Student: The target is a DUF3107 domain-containing protein from Actinomycetes, possibly just one domain of it: MEVKIGIADSNRELVFKTGMSPEDVRSRVETALTADSKAVLELEDEKGRSFLVSTDKVAYVEIGETVRRPVGFLS

The starting nanobody, numbered sequentially along its chain, is: EVQLVESGGGLVQTGDSLRLSCAASGSGVFFLVMAWFRQAPGKQRELVARVRLVSRTEYADFAKVRFTISRDTAKQTVYLQMSSLRPEDTAVYYCAVPYGGGLYWGQGTQVTVSS

Structure prediction before any mutation:
């Protein structure tokens, strides 16, 4: 599953694939929203690496569709 | 796809109140920042108010006393409560969210305040 994190005051996006369920990602985003204070949004990619972003620096989180591989490509 | 739909504008008299609404839609998108801007005839578009998270708000100086921004995170909706309206508040009011590296805008809703 692909996740995009829009960075506040920037045109940057963090884009990575996660093994987390859409439900788990949604729960973490909702927790960050309800904190209403400086906190950290922590998500994991498919390799188990943690991505830590201060909620002050997050403008949006987009849960993309499932991974689609181009036909005929290996990576 | 992201869409912003503003509503609540109209023709009112000096001293009246209006509540503007903007519903954000987009499959799988959660906005942590939502904002209202306005553009009066012949002027540049200007920030009215912004909310981060649930209730971290920022206001333009002209709005600090008379306007209140709030949001409903479950509905992904931002509101602008406008009180004690004046003719100089006449403008198209736009909802905006950061998206895709920039600001994404709604179509706007007209607010006209007569004397």
């Amino acid at each position: 599953m692909e996740v995009k994190i829009g960075i506040a005051d920037s045109n940057r996006e963090l884009v990575f694939k996660t093994g987390m369920s859409p439900e788990d990602v949604r729960s973490r985003v909702e927790t960050a929203l309800t904190a209403d204070s400086k906190a950290v949004l922590e998500l994991e990619d498919e390799k188990g690496r943690s991505f830590l972003v201060s909620t002050d620096k997050v403008a949006y989180v987009e849960i993309g569709e499932t991974v689609r591989r181009p036909v005929g490509f290996l990576s | 796809e992201v869409q912003l739909v503003e509503s609540g504008g109209g023709l009112v008299q000096t001293g009246d109140s209006l509540r503007l609404s903007c519903a954000a839609s987009g499959s799988g998108v959660f906005f942590l920042v939502m904002a209202w801007f306005r553009q009066a005839p012949g002027k540049q578009r200007e920030l009215v108010a912004r909310v981060r998270l649930v209730s971290r708000t920022e206001y333009a100086d002209f709005a600090k006393v008379r306007f209140t921004i709030s949001r409903d995170t479950a509905k992904q909706t931002v509101y602008l409560q406008m009180s004690s309206l004046r003719p100089e508040d006449t403008a198209v009011y736009y909802c905006a969210v950061p998206y895709g590296g920039g600001l994404y805008w709604g179509q706007g809703t007209q607010v006209t305040v007569s004397s």

Tutor: Every structure and binding outcome here comes from prediction, and none from measurement.

Student: Is S55A/Y99R predicted to raise, lower or preserve binding?

Tutor: Lower it, so the starting design stays. Binder S55 in CDR2 hydrogen-bonds to target D36, while Y99 in CDR3 rests against target Y60 and E62 and hydrogen-bonds to E62. The substitutions remove two hydroxyls and an aromatic ring, but the candidate has no reliable pose, so the cause is uncertain.

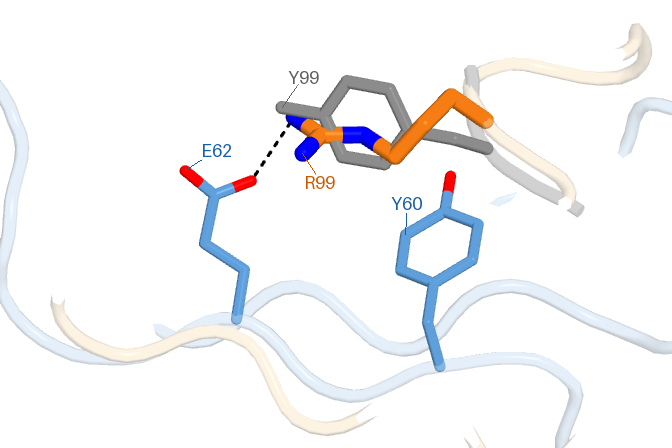
Y99R near target Y60 and E62, with the old side chain gray, the new one orange and target residues blue. Throughout, dashed lines are the polar contacts of just the one model drawn; the text counts only contacts that most of the models share.

Student: Would L32R/G101D make a stronger or weaker predicted binder?

Tutor: Much weaker. Binder L32 in CDR1 nestles against target L33, V58 and A59, whereas G101 in CDR3 only grazes the target. Pushing a charge into that hydrophobic patch is the likelier problem, though the substitutions come together and the new pose is too uncertain to interpret.

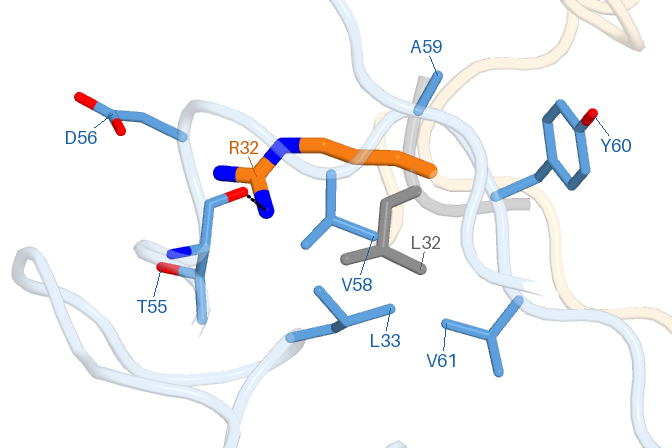
L32R with target L33, V58 and A59.

Student: Is F31V/R52Q expected to increase affinity?

Tutor: No, a decrease is expected. In CDR1, binder F31 lies against target Y60, which valine hardly reaches. In CDR2, glutamine gains a hydrogen bond to the backbone of target D56, but gives up the positive charge of R52 near target D9, D36 and D56. Either loss could matter.

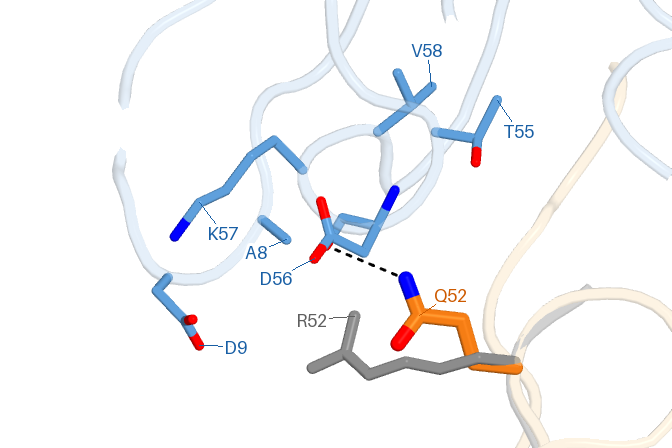
R52Q with target D9 and D56.

Student: What does L32V alone do to predicted binding?

Tutor: It lowers it. Valine keeps the same target neighbours and the backbone hydrogen bond to target A59, but binder F30 loses contact with target R26, and binder F31 with target Y60. The shorter side chain may fill the patch less well and unsettle CDR1.

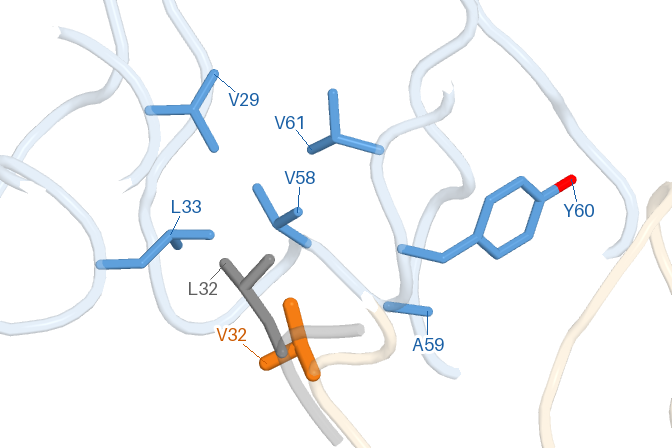
L32V with target L33, V58 and A59.

Student: Would you expect a stronger or weaker binder with G28L?

Tutor: Neither; the prediction is comparable, and glycine stays. This CDR1 position makes a backbone hydrogen bond with target I63 either way. Leucine adds contact with target I63 and E65, apparently to little benefit.

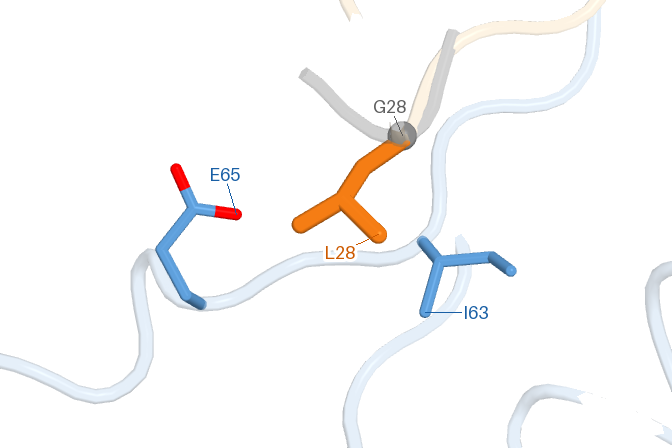
G28L with target I63 and E65.

Student: Should R52P/R56S increase the predicted affinity?

Tutor: No, it decreases. Binder R56 in CDR2 forms a salt bridge with target D56, and binder R52 sits loosely among the target's aspartates. Neither replacement holds a steady contact. Removing both positive charges beside an acidic surface probably hurts, and proline may also distort the loop.

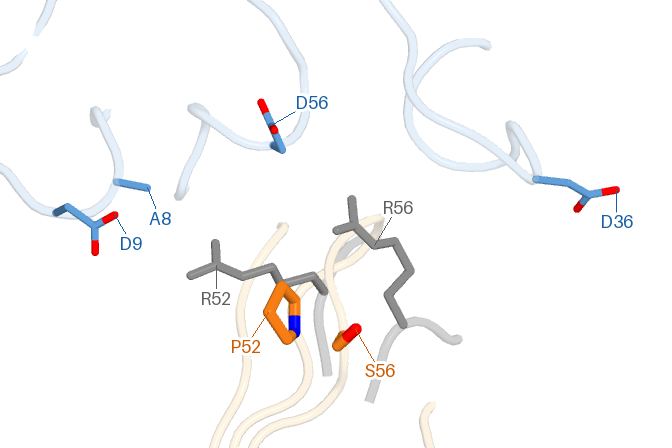
R52P/R56S with target D9, D36 and D56.

Student: Does V33I/G100R raise, lower or preserve binding in the predictions?

Tutor: It raises it, and this candidate becomes the best design so far. In CDR3, R100 keeps glycine's backbone hydrogen bond to target Y60 and adds a salt bridge with target E62. In CDR1, I33 still touches target A59, though without valine's backbone hydrogen bond. The salt bridge is a plausible source of the gain, but neither substitution appears alone.

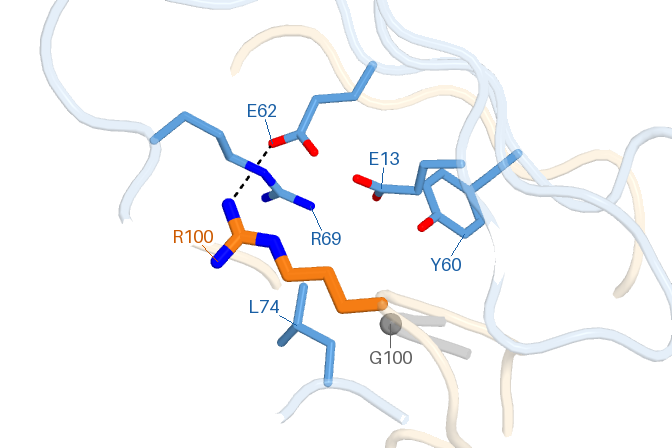
G100R with target Y60 and E62.

Student: Building on that, is F30T predicted to bind more strongly or weakly?

Tutor: About the same, so phenylalanine stays. Binder F30 in CDR1 contacts target R26, V29 and I63. Threonine retains only the V29 contact and the backbone hydrogen bond to target V61. New contacts elsewhere, including binder V29 against target Y60, may compensate.

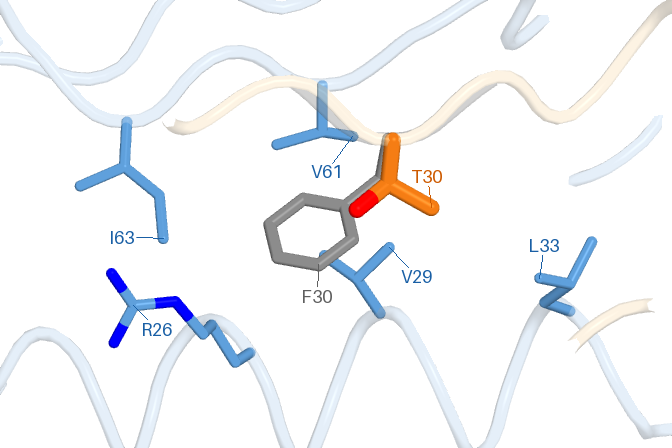
F30T with target R26, V29, V61 and I63.

Student: Is an increase in affinity expected from L53H/P98L?

Tutor: No, a decrease. In CDR2, binder L53 leans on target L33 and D36; histidine keeps the first and hydrogen-bonds to target T55 and the backbone of target A32. In CDR3, leucine touches target A59 as proline does. However, binder F31 loses target Y60 and binder S55 loses a hydrogen bond to target D36, which may outweigh the additions.

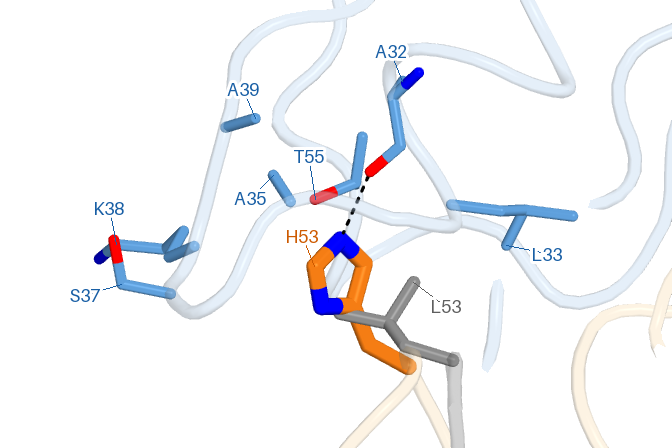
L53H with target A32, L33 and T55.

Student: How does predicted binding respond to F30R?

Tutor: It falls. Arginine keeps the backbone bond to target V61 and the contact with target V29, but brings a positive charge close to target R26. Since neutral threonine is tolerated here, repulsion is a likelier explanation than loss of the ring.

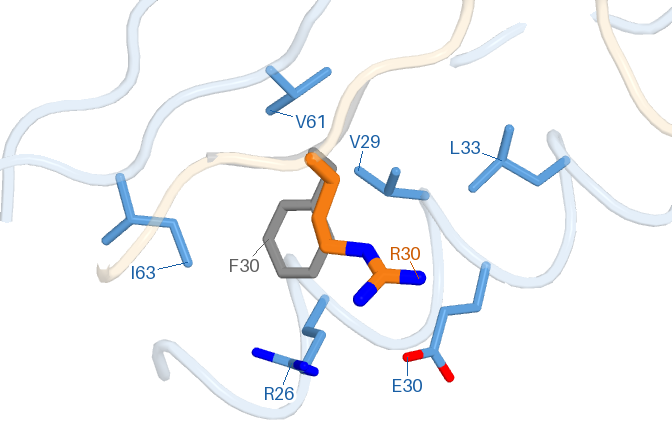
F30R with target R26, V29 and V61.

Student: Would F30S/V54Y be a stronger or weaker binder, by prediction?

Tutor: Weaker. Serine keeps only the backbone bond to target V61, without the contact with target V29 that threonine manages. In CDR2, binder V54 touches target D36, while tyrosine spreads along target A35 to A39 and hydrogen-bonds to target T55. Binder S55 again loses a bond to target D36. The broader contact does not appear to offset the losses.

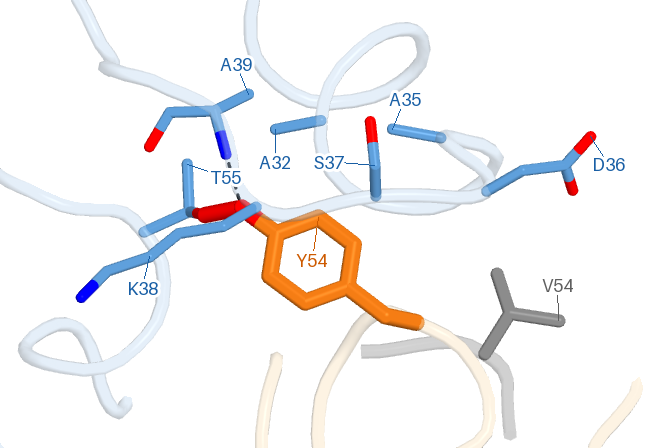
V54Y with target A35 to A39 and T55, the old binder laid onto the new pose.

Student: Do you expect S55E/P98V to increase affinity?

Tutor: No, I expect a decrease. Glutamate loses the hydrogen bonds from binder S55 to target D36, and an acid is probably a poor neighbour for that aspartate. Valine still touches target A59, but binder F31 slips off target Y60, perhaps because proline helps shape the neighbouring loops.

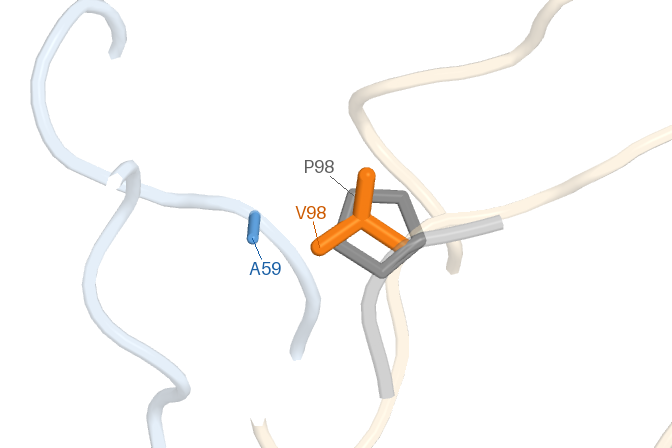
P98V with target A59.

Student: Is V29R predicted to raise, lower or preserve binding?

Tutor: Lower it. Binder V29 in CDR1 rests on target E62, and arginine adds a salt bridge to it, while binder L53 loses contact with target L33. The contacts do not clearly explain the drop, though binder R100 already pairs with E62, so a second arginine may have little to offer.

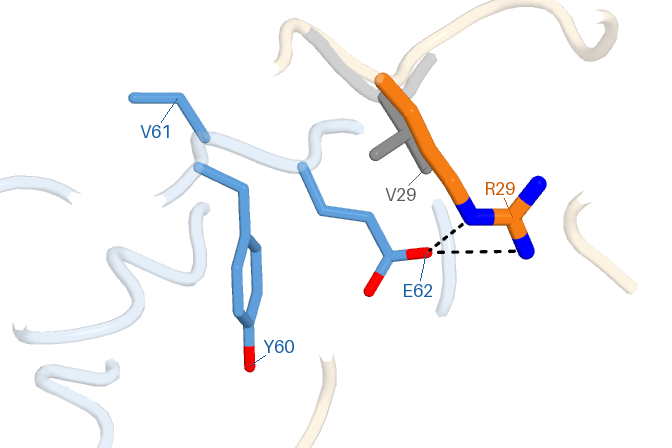
V29R with target Y60, V61 and E62.

Student: With L32F/V54G, is the predicted binder stronger or weaker?

Tutor: Stronger, and it is now the best design so far. Binder F32 keeps leucine's contacts and also reaches target V29, A32, Y60 and V61, apparently filling the hydrophobic patch between helix and strand. Binder G54 largely lets go of target D36, while binder R52 gains a salt bridge with target D9. Fuller packing and a more flexible CDR2 could both contribute.

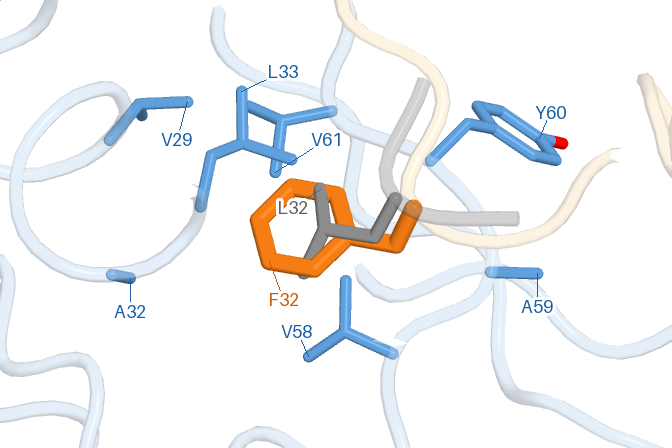
L32F with target V29, A32, L33 and V58 to V61.

Student: Is adding L53G expected to increase affinity?

Tutor: Yes, an increase is expected, making this the best design so far. Binder L53, by now against target A32, L33 and T55, gives way to a glycine that hardly meets the target. Binder R52 gains a hydrogen bond to the backbone of target D56, and binder F32 now reaches target T55. Removing bulk may let these neighbours settle closer.

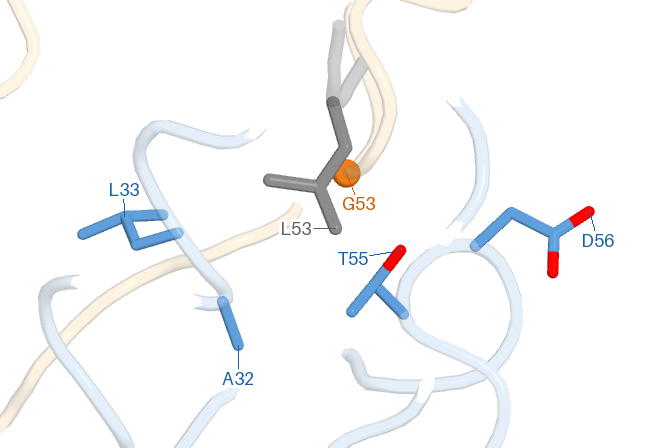
L53G with target A32, L33, T55 and D56.

Student: What is the predicted effect of F32L/P98I on binding?

Tutor: It lowers it. Leucine keeps the backbone bond to target A59 but misses target A32, T55 and V61, which binder F32 reaches. Isoleucine touches target A59 as binder P98 does. This fits a preference for phenylalanine, although every candidate replacing that proline also fares worse, so the two effects cannot be separated.

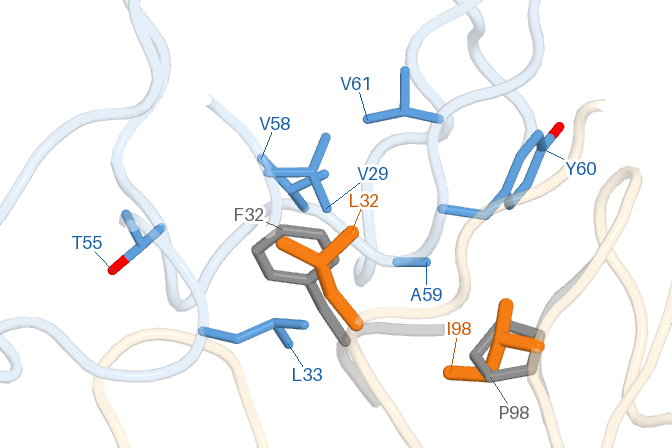
F32L/P98I with target L33, T55, A59 and V61.

Student: Would V29I give a stronger or weaker predicted binder?

Tutor: Neither; it is comparable, and valine stays. Both side chains lie against target E62, and the extra carbon finds no new partner.

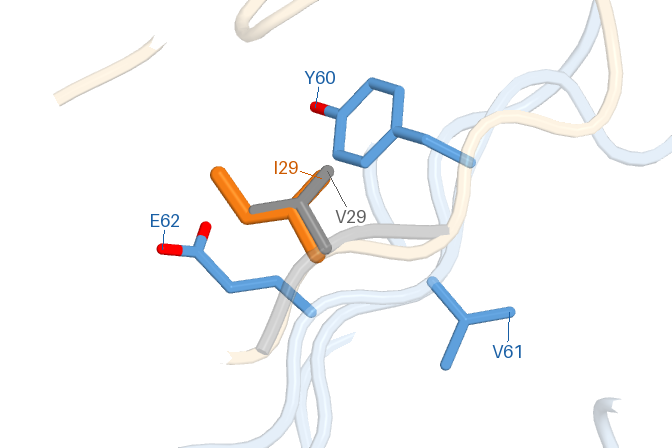
V29I with target Y60, V61 and E62.

Student: Is F32W expected to increase affinity?

Tutor: No, a large decrease is expected. Tryptophan keeps most of phenylalanine's contacts but loses target V61, and binder R52 loses its bond to the backbone of target D56. Those changes seem modest for such a drop; the larger ring may be too bulky to seat properly.

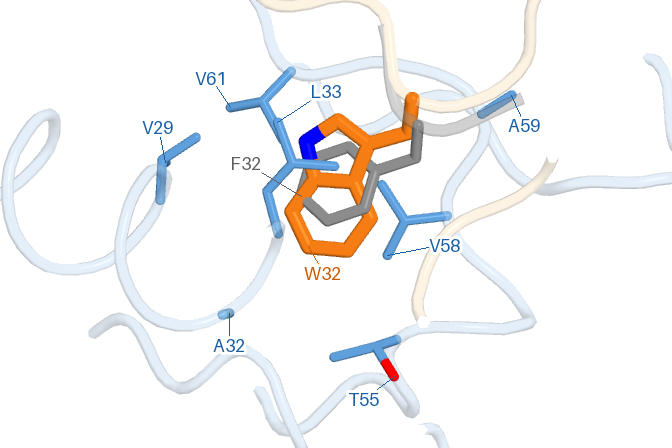
F32W with target V29, A32, L33, T55 and V61.

Student: Does V29I/L103R raise, lower or preserve predicted binding?

Tutor: It preserves it, so neither substitution is kept. Isoleucine again rests on target E62, and binder position 103 in CDR3 makes no lasting contact as leucine or arginine. Binder R52 loses its bond to the backbone of target D56 here too, suggesting that this loss alone does not explain the F32W result.

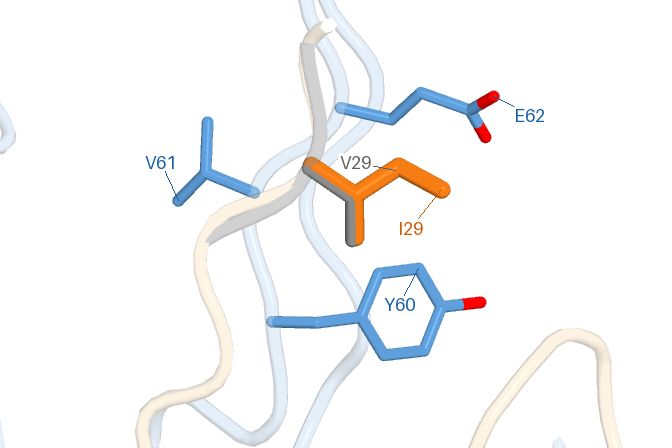
V29I with target Y60, V61 and E62.

Student: Which design comes out best overall?

Tutor: The one carrying L32F/V33I/L53G/V54G/G100R. It is predicted to bind far better than the start, with moderate confidence in the interface. Its sequence is: EVQLVESGGGLVQTGDSLRLSCAASGSGVFFFIMAWFRQAPGKQRELVARVRGGSRTEYADFAKVRFTISRDTAKQTVYLQMSSLRPEDTAVYYCAVPYRGGLYWGQGTQVTVSS

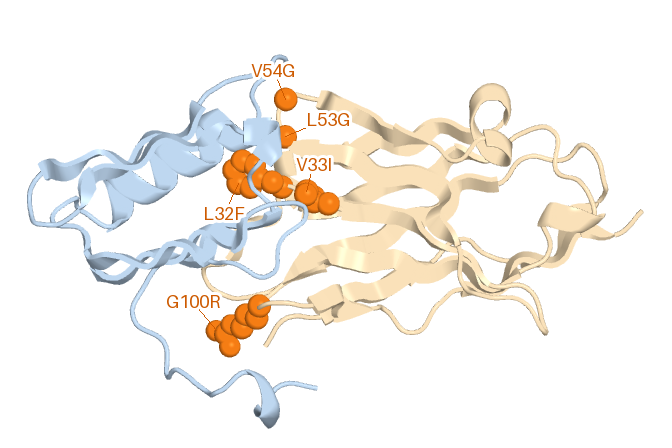
The final complex, with the target pale blue, the binder pale orange and side chains that differ from the start as orange spheres.

Student: What does this target want from a binder?

Tutor: The predictions favor a CDR1 whose backbone, at positions 28, 30, 32 and 33, pairs with the target strand at I63, V61 and A59. At binder position 32 they favor phenylalanine, filling the patch around target V29, L33, V58 and V61. Valine and tryptophan do worse there, as do candidates containing arginine. Binder position 30 accepts phenylalanine or threonine against the target helix, but a positive charge beside target R26 is best avoided.

The favored design meets target D9, D56 and E62 with binder R52, R56 and R100, and keeps binder Y99 against target Y60 and E62, with P98 on target A59. Binder position 29 suits valine or isoleucine rather than another arginine. In CDR2, the predictions favor glycine at 53 and, less certainly, at 54. Added bulk there comes only in candidates that fare worse, even when it makes new hydrogen bonds.